# Side-chain swaps in a minibinder against archease

The site on protein archease poses a problem of mixed chemistry. Its strands present aliphatic side chains and glycines close to lysines and glutamates, so a binder has to cover a partly greasy surface while accommodating charges of both signs. The binder here is a helical miniprotein of 63 residues.

Target sequence: MTYKYLEHEADVGILAIGKTLEEAFSEGAKAMFNVMVDIEGVGAKKEVGIKCKAKDIPALFVEWLNELINKRDVEEMFFSEFKVSVKKNEGYELTGKAIGEKINLDIHQVKTEVKAATYSGLKFEEKNKKYYLQCVLDI

Starting binder sequence: SIYVAAWRAMQARTPEEVRRYAQLIARSGDENAEAALEFILDFGLKDEEKKQVIREVLAELRQ

Nothing is measured in a laboratory: structures and outcomes alike are computed predictions. Each variant carries one swap in the binder and is compared with the parent, meaning the best design so far.

## Helices 1 and 3 against the strands

The predicted effect of p.Phe39Ile on binding is a large impairment. In the parent, Phe39 of helix 3 lies against Leu15, Glu125 and Tyr132 of the target. The isoleucine variant cannot be placed on the target with confidence. Isoleucine is also hydrophobic, but it is shorter and branched, and probably cannot span these residues as a flat ring does.

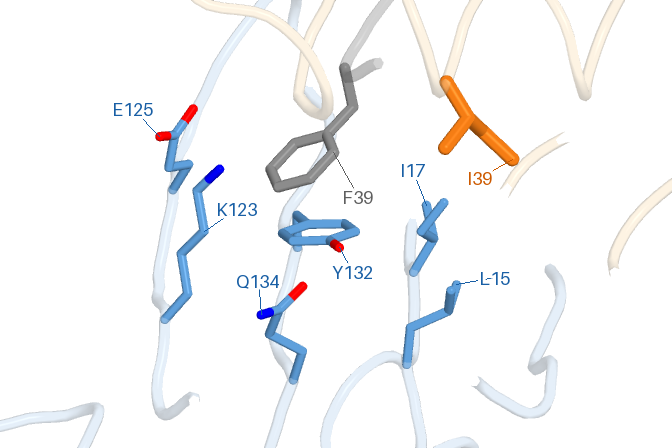
The p.Phe39Ile swap beside target Leu15, Glu125 and Tyr132, with the old side chain gray, the new one orange and target residues blue. Each close-up shows one of several predicted models, with close polar atoms joined by dashes; the description keeps to bonds found in a majority of the models.

For p.Trp7Leu versus the parent, the predicted advantage goes to the parent by a wide margin. Trp7, on helix 1, covers target Val12, Gly13, Gln134 and Val136, whereas the leucine variant has no reliable docked position. Glycine lacks a side chain and leaves backbone open to a broad ring, a surface that leucine may be too small to cover.

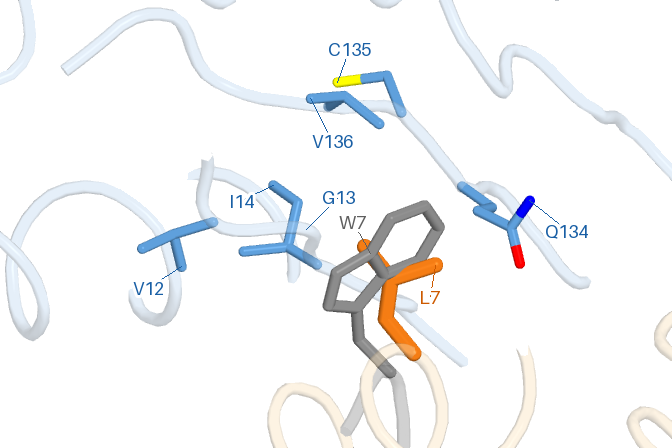
The p.Trp7Leu swap near target Val12, Gly13, Gln134 and Val136.

With p.Tyr3Val, affinity will probably decrease sharply. Tyr3 of helix 1 touches target Leu15, Ile17, Glu27 and Ala31, and its backbone hydrogen-bonds to that of Leu15. Valine keeps only the packing against Leu15 and Ala31. The loss of the backbone bond suggests that the side chain helps hold the main chain in place.

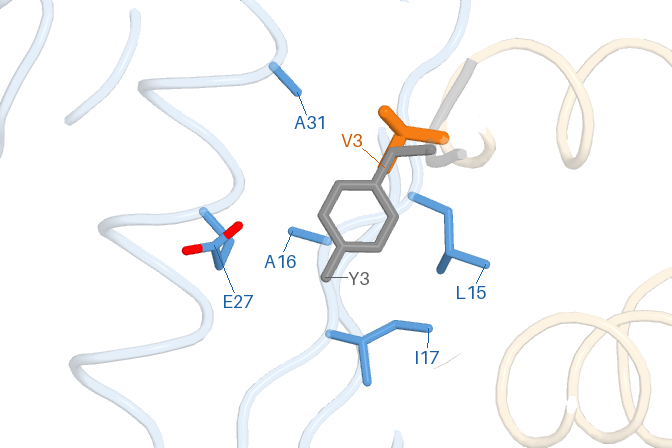
The p.Tyr3Val swap with target Leu15, Ile17, Glu27 and Ala31.

The swap p.Phe39Val is predicted to render the binder much less potent. No dependable pose replaces the one in which the ring meets target Leu15, Glu125 and Tyr132. Valine is smaller than isoleucine and presumably shares its lack of reach.

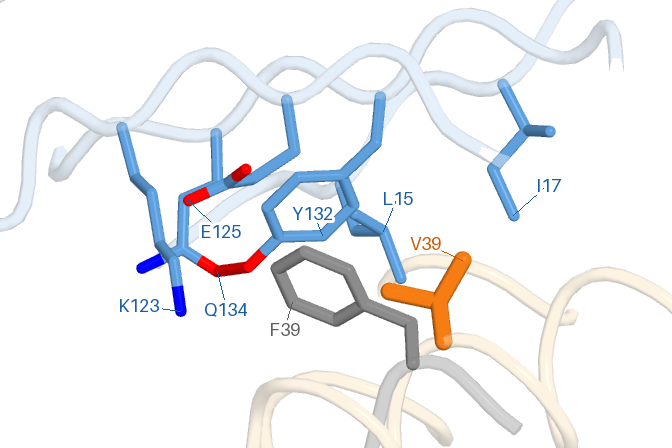
The p.Phe39Val swap beside target Leu15, Glu125 and Tyr132.

The p.Asp42Glu variant's engagement with the target likely remains steady. Asp42, on helix 3, forms a salt bridge with target Lys127. Glutamate preserves the bridge and adds some packing against the same lysine, whose flexible side chain can apparently accommodate either acid. The parent keeps its aspartate.

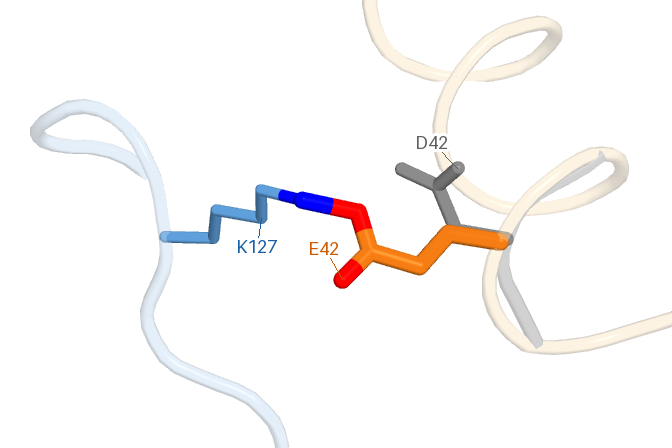
The p.Asp42Glu swap next to target Lys127.

With p.Trp7Asp introduced, computed affinity falls steeply. The indole that covers target Val12, Gly13, Gln134 and Val136 is gone, and the binder's placement becomes uncertain. A short carboxylate offers little area and is costly to strip of water, so it seems ill suited to this largely nonpolar patch.

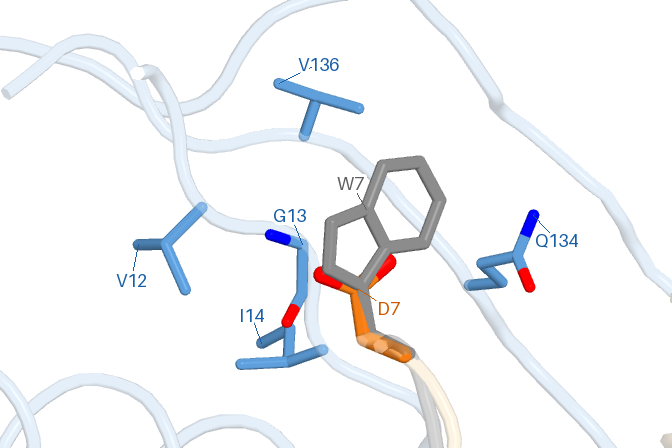
The p.Trp7Asp variant laid onto the parent's pose, with target Val12, Gly13, Gln134 and Val136.

For p.Met10Arg, the probable result is a severe impairment of binding. Met10 of helix 1 only grazes target Gln134, yet the arginine variant yields no trustworthy pose. So slight a contact does not explain so large an effect.

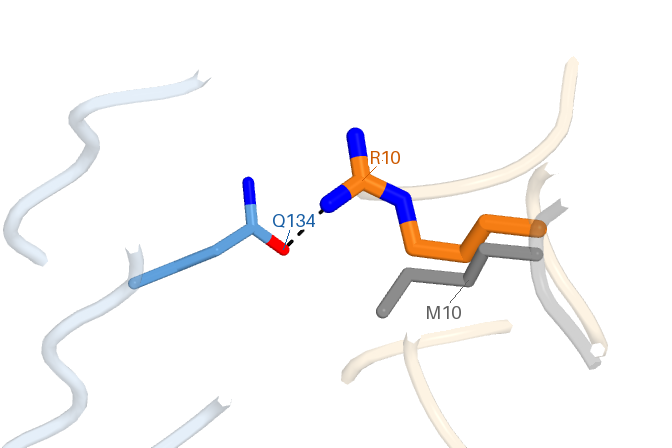
The p.Met10Arg swap near target Gln134.

## The binder's loop and helix 1

Between p.Asn32Phe and the parent, the predicted advantage goes to the variant. Asn32, in a binder loop, rests on target Ile17 and hydrogen-bonds to Lys130. Phenylalanine gives up that bond but spreads across Ile17, Gly18, Lys19, Glu23 and Lys130, while binder Glu31 gains a salt bridge with target Lys19. Long charged side chains have nonpolar stems, and covering these probably helps outweigh the lost bond. This variant becomes the parent.

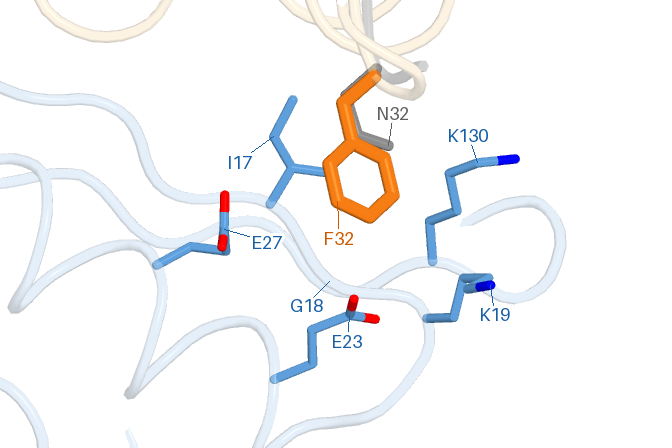
The p.Asn32Phe swap among target Ile17, Gly18, Lys19, Glu23 and Lys130.

If p.Trp7Leu is made in this new parent, affinity will probably decrease greatly. Trp7 here lies on target Asp11, Val12 and Gly13, and leucine again leaves the complex without a reliable pose. The added loop contacts do not appear to compensate for removing the indole.

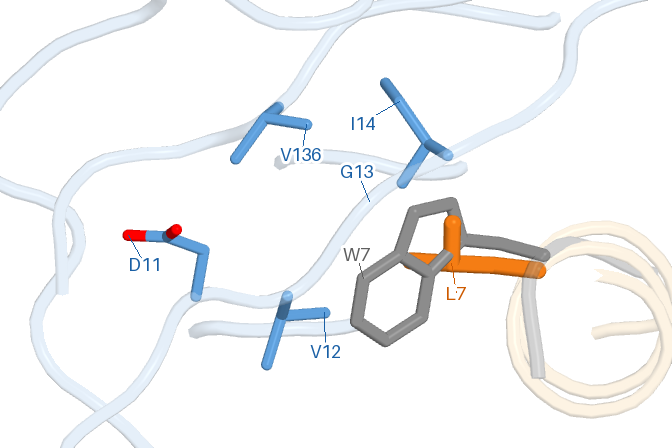
The p.Trp7Leu variant laid onto the parent's pose, with target Asp11, Val12 and Gly13.

In the model, p.Tyr3Leu renders the binder less potent. In this parent, Tyr3 contacts target Leu15, Ala16, Ile17, Glu27 and Ala31, with hydrogen bonds to Glu27 and the Leu15 backbone. Leucine touches only Leu15, Ala16 and Ile17 and makes neither bond. Like valine, it seems unable to reach Glu27, although the binder also docks differently, so the loss cannot be assigned to any one contact.

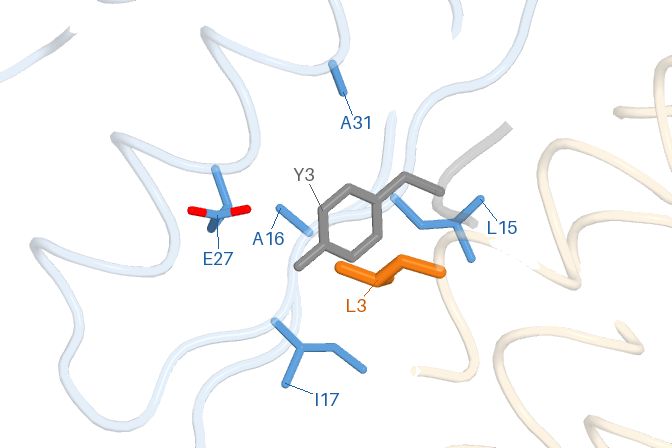
The p.Tyr3Leu swap with target Leu15, Ala16, Ile17, Glu27 and Ala31.

The p.Phe32Tyr variant's engagement with the target likely intensifies. Tyrosine retains the ring's contacts with target Ile17, Gly18, Lys19, Glu23 and Lys130, and adds hydrogen bonds to Glu23 and the backbone of Lys19. A hydroxyl can both donate and accept, and here it appears to find polar partners at no cost in packing. Tyr32 is carried forward in the new parent.

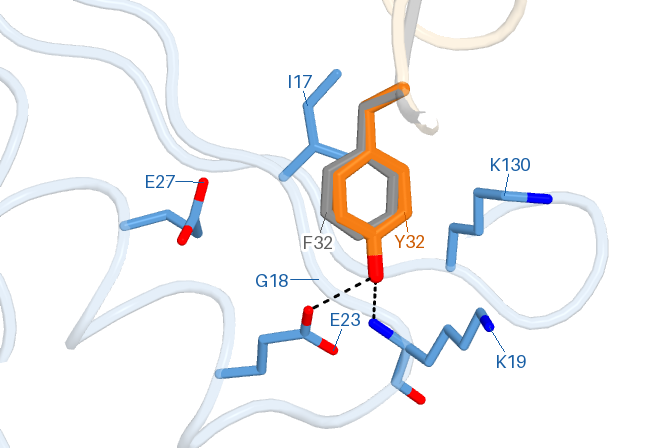
The p.Phe32Tyr swap among target Ile17, Gly18, Lys19, Glu23 and Lys130.

With p.Trp7Ser introduced, predicted affinity drops far below the parent's. Tryptophan now covers target Val12 and Gly13, but serine touches only Gly13. Binder Tyr3 also loses its hydrogen bond to target Glu27, while binder Glu31 no longer sits near the like charge of target Glu23. These distant changes suggest that the indole helps seat the whole binder.

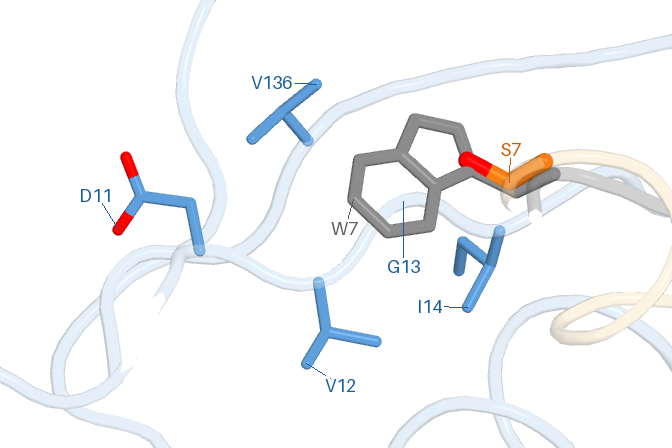
The p.Trp7Ser swap near target Val12 and Gly13.

The expected effect of p.Tyr32Ser on binding is a large impairment. Serine merely brushes target Ile17, giving up the ring's broad packing and its hydrogen bonds to Lys19 and Glu23. The salt bridge from binder Glu31 to target Lys19 also disappears. A hydroxyl seems of little use here without a ring to carry it to its partners.

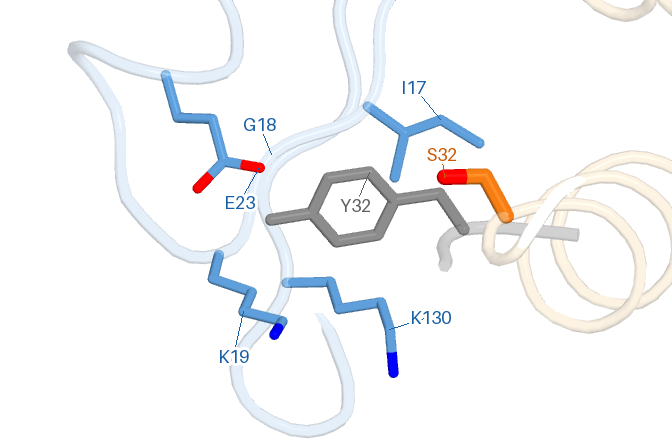
The p.Tyr32Ser swap with target Ile17, Gly18, Lys19, Glu23 and Lys130.

Set against p.Tyr32Arg, the parent holds a large predicted advantage. Arginine keeps contact with target Ile17 and forms a salt bridge with Glu27, but leaves Gly18, Lys19, Glu23 and Lys130. Binder Glu31 loses its bridge to target Lys19, along with its proximity to Glu23. The new ion pair is apparently a poor exchange for a fitted aromatic ring and its hydrogen bonds.

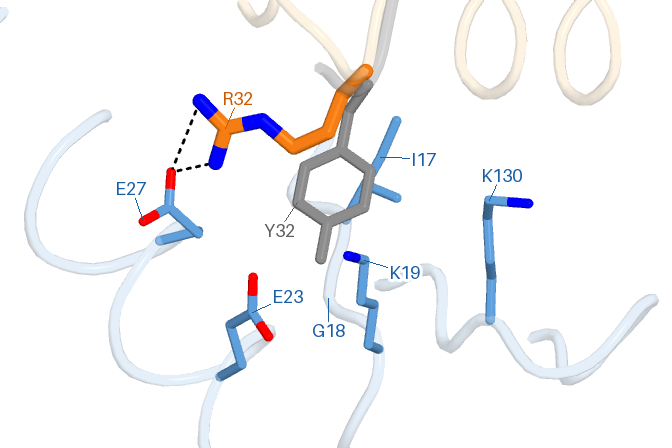
The p.Tyr32Arg swap with target Ile17, Lys19, Glu23, Glu27 and Lys130.

## Helix 3 at the Tyr132 patch

When p.Phe39Val is made in the Tyr32 parent, affinity will probably decrease sharply. Phe39 still rests on target Leu15, Glu125 and Tyr132, and the valine variant once more has no settled position. Even with Tyr32 in place, the interface seems to depend on this ring.

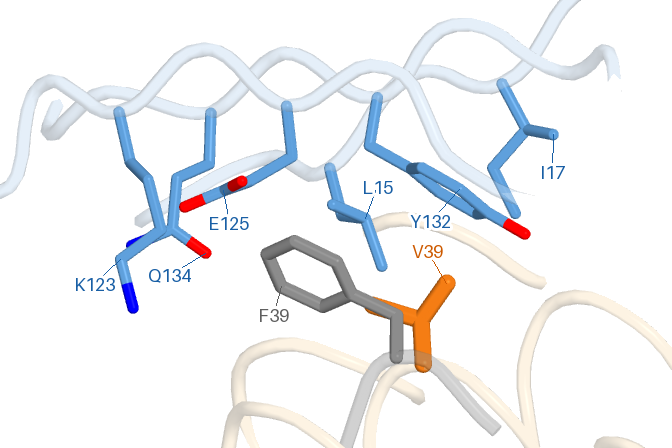
The p.Phe39Val swap in the Tyr32 parent, beside target Leu15, Glu125 and Tyr132.

The swap p.Phe39Leu is expected to render the binder far less potent. It too gives no credible pose in place of the packing on target Leu15, Glu125 and Tyr132. Leucine lacks the β-branch of isoleucine and valine, so branching next to the backbone cannot be the whole explanation. The ring's size and flatness are the likelier requirement.

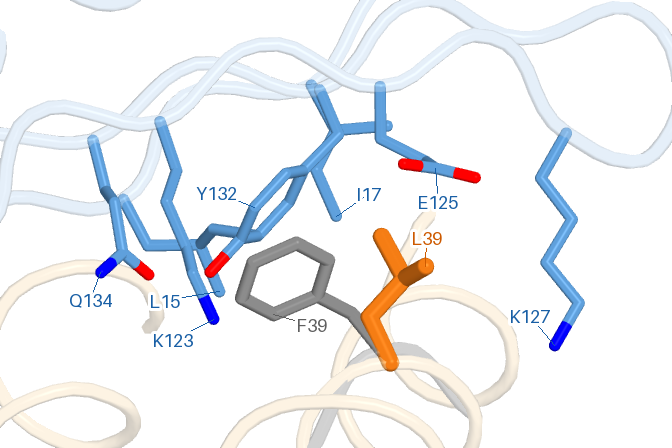
The p.Phe39Leu swap near target Leu15, Glu125 and Tyr132.

The p.Phe39Ser variant's engagement with the target likely fades a great deal. Serine touches target Tyr132 but reaches neither Leu15 nor Glu125. Binder Phe43, also on helix 3, trades its contact with target Lys127 for one with Tyr132. It may be leaning toward the vacated space, without making up for the missing ring.

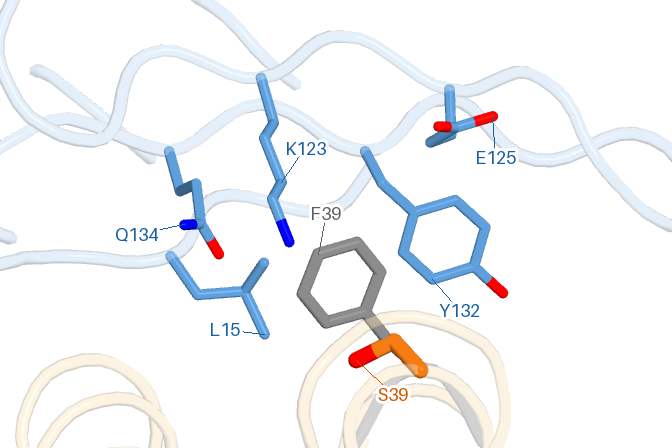
The p.Phe39Ser swap with target Leu15, Glu125 and Tyr132.

## Helix 1 beside Leu15 and Val12

With p.Ala6Ser introduced, modelled affinity falls. Both alanine and serine at this helix 1 position sit against target Leu15, so the contacts alone do not account for the decline. A hydroxyl may be unwelcome beside leucine, and serine also tends to support a helix less well than alanine.

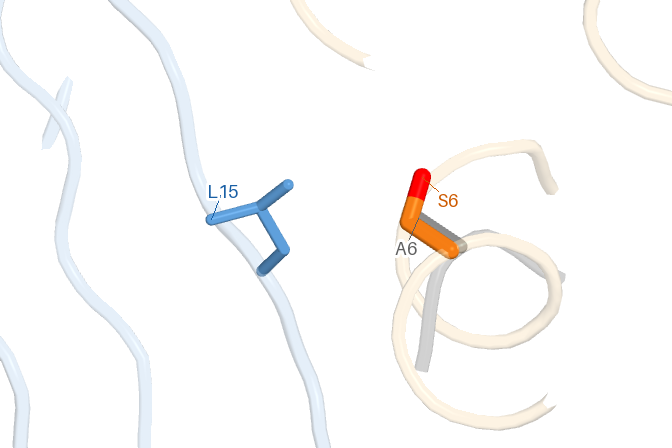
The p.Ala6Ser swap against target Leu15.

For binding, p.Arg8Glu is a probable wash. Arg8 of helix 1 makes only glancing contact with target Val12, and glutamate has no persistent target partner. Tolerance of a charge reversal suggests that this position faces mostly solvent. The swap is not carried forward.

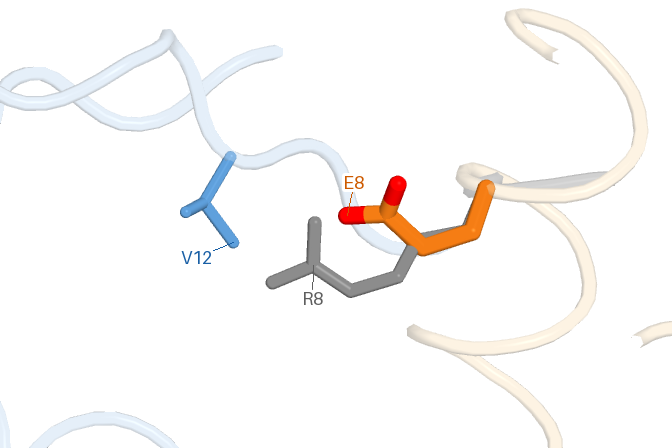
The p.Arg8Glu swap near target Val12.

## The interface as a whole

The best design differs from the start by p.Asn32Tyr alone, reached by way of phenylalanine. It is predicted to bind far better than the starting binder, with a confidently modelled interface.

Final binder sequence: SIYVAAWRAMQARTPEEVRRYAQLIARSGDEYAEAALEFILDFGLKDEEKKQVIREVLAELRQ

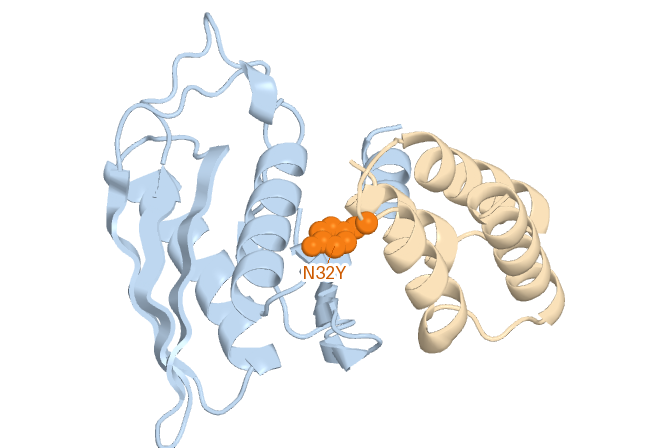
The final complex, with the target pale blue, the binder pale orange and the side chain that differs from the start, Tyr32, as orange spheres.

The predictions favor a binder that lays broad aromatic side chains across this site. Tyr3 spans target Leu15 to Glu27 and hydrogen-bonds to both, Trp7 covers target Val12 and Gly13, and Phe39 rests on target Leu15, Glu125 and Tyr132. Position 32 favors a ring over target Ile17 and Gly18, and the best tested is tyrosine, which also bonds to target Glu23 and the Lys19 backbone.

Around these anchors, the predictions prefer alanine to serine at binder position 6, accept either acid at 42 opposite target Lys127, and tolerate either charge at 8. Binder Glu31, Ala35 and Phe43 also contact the target but are untested. The swaps to avoid, by these predictions, are arginine at 10 or 32 and the replacement of an anchoring ring with an aliphatic or small polar side chain.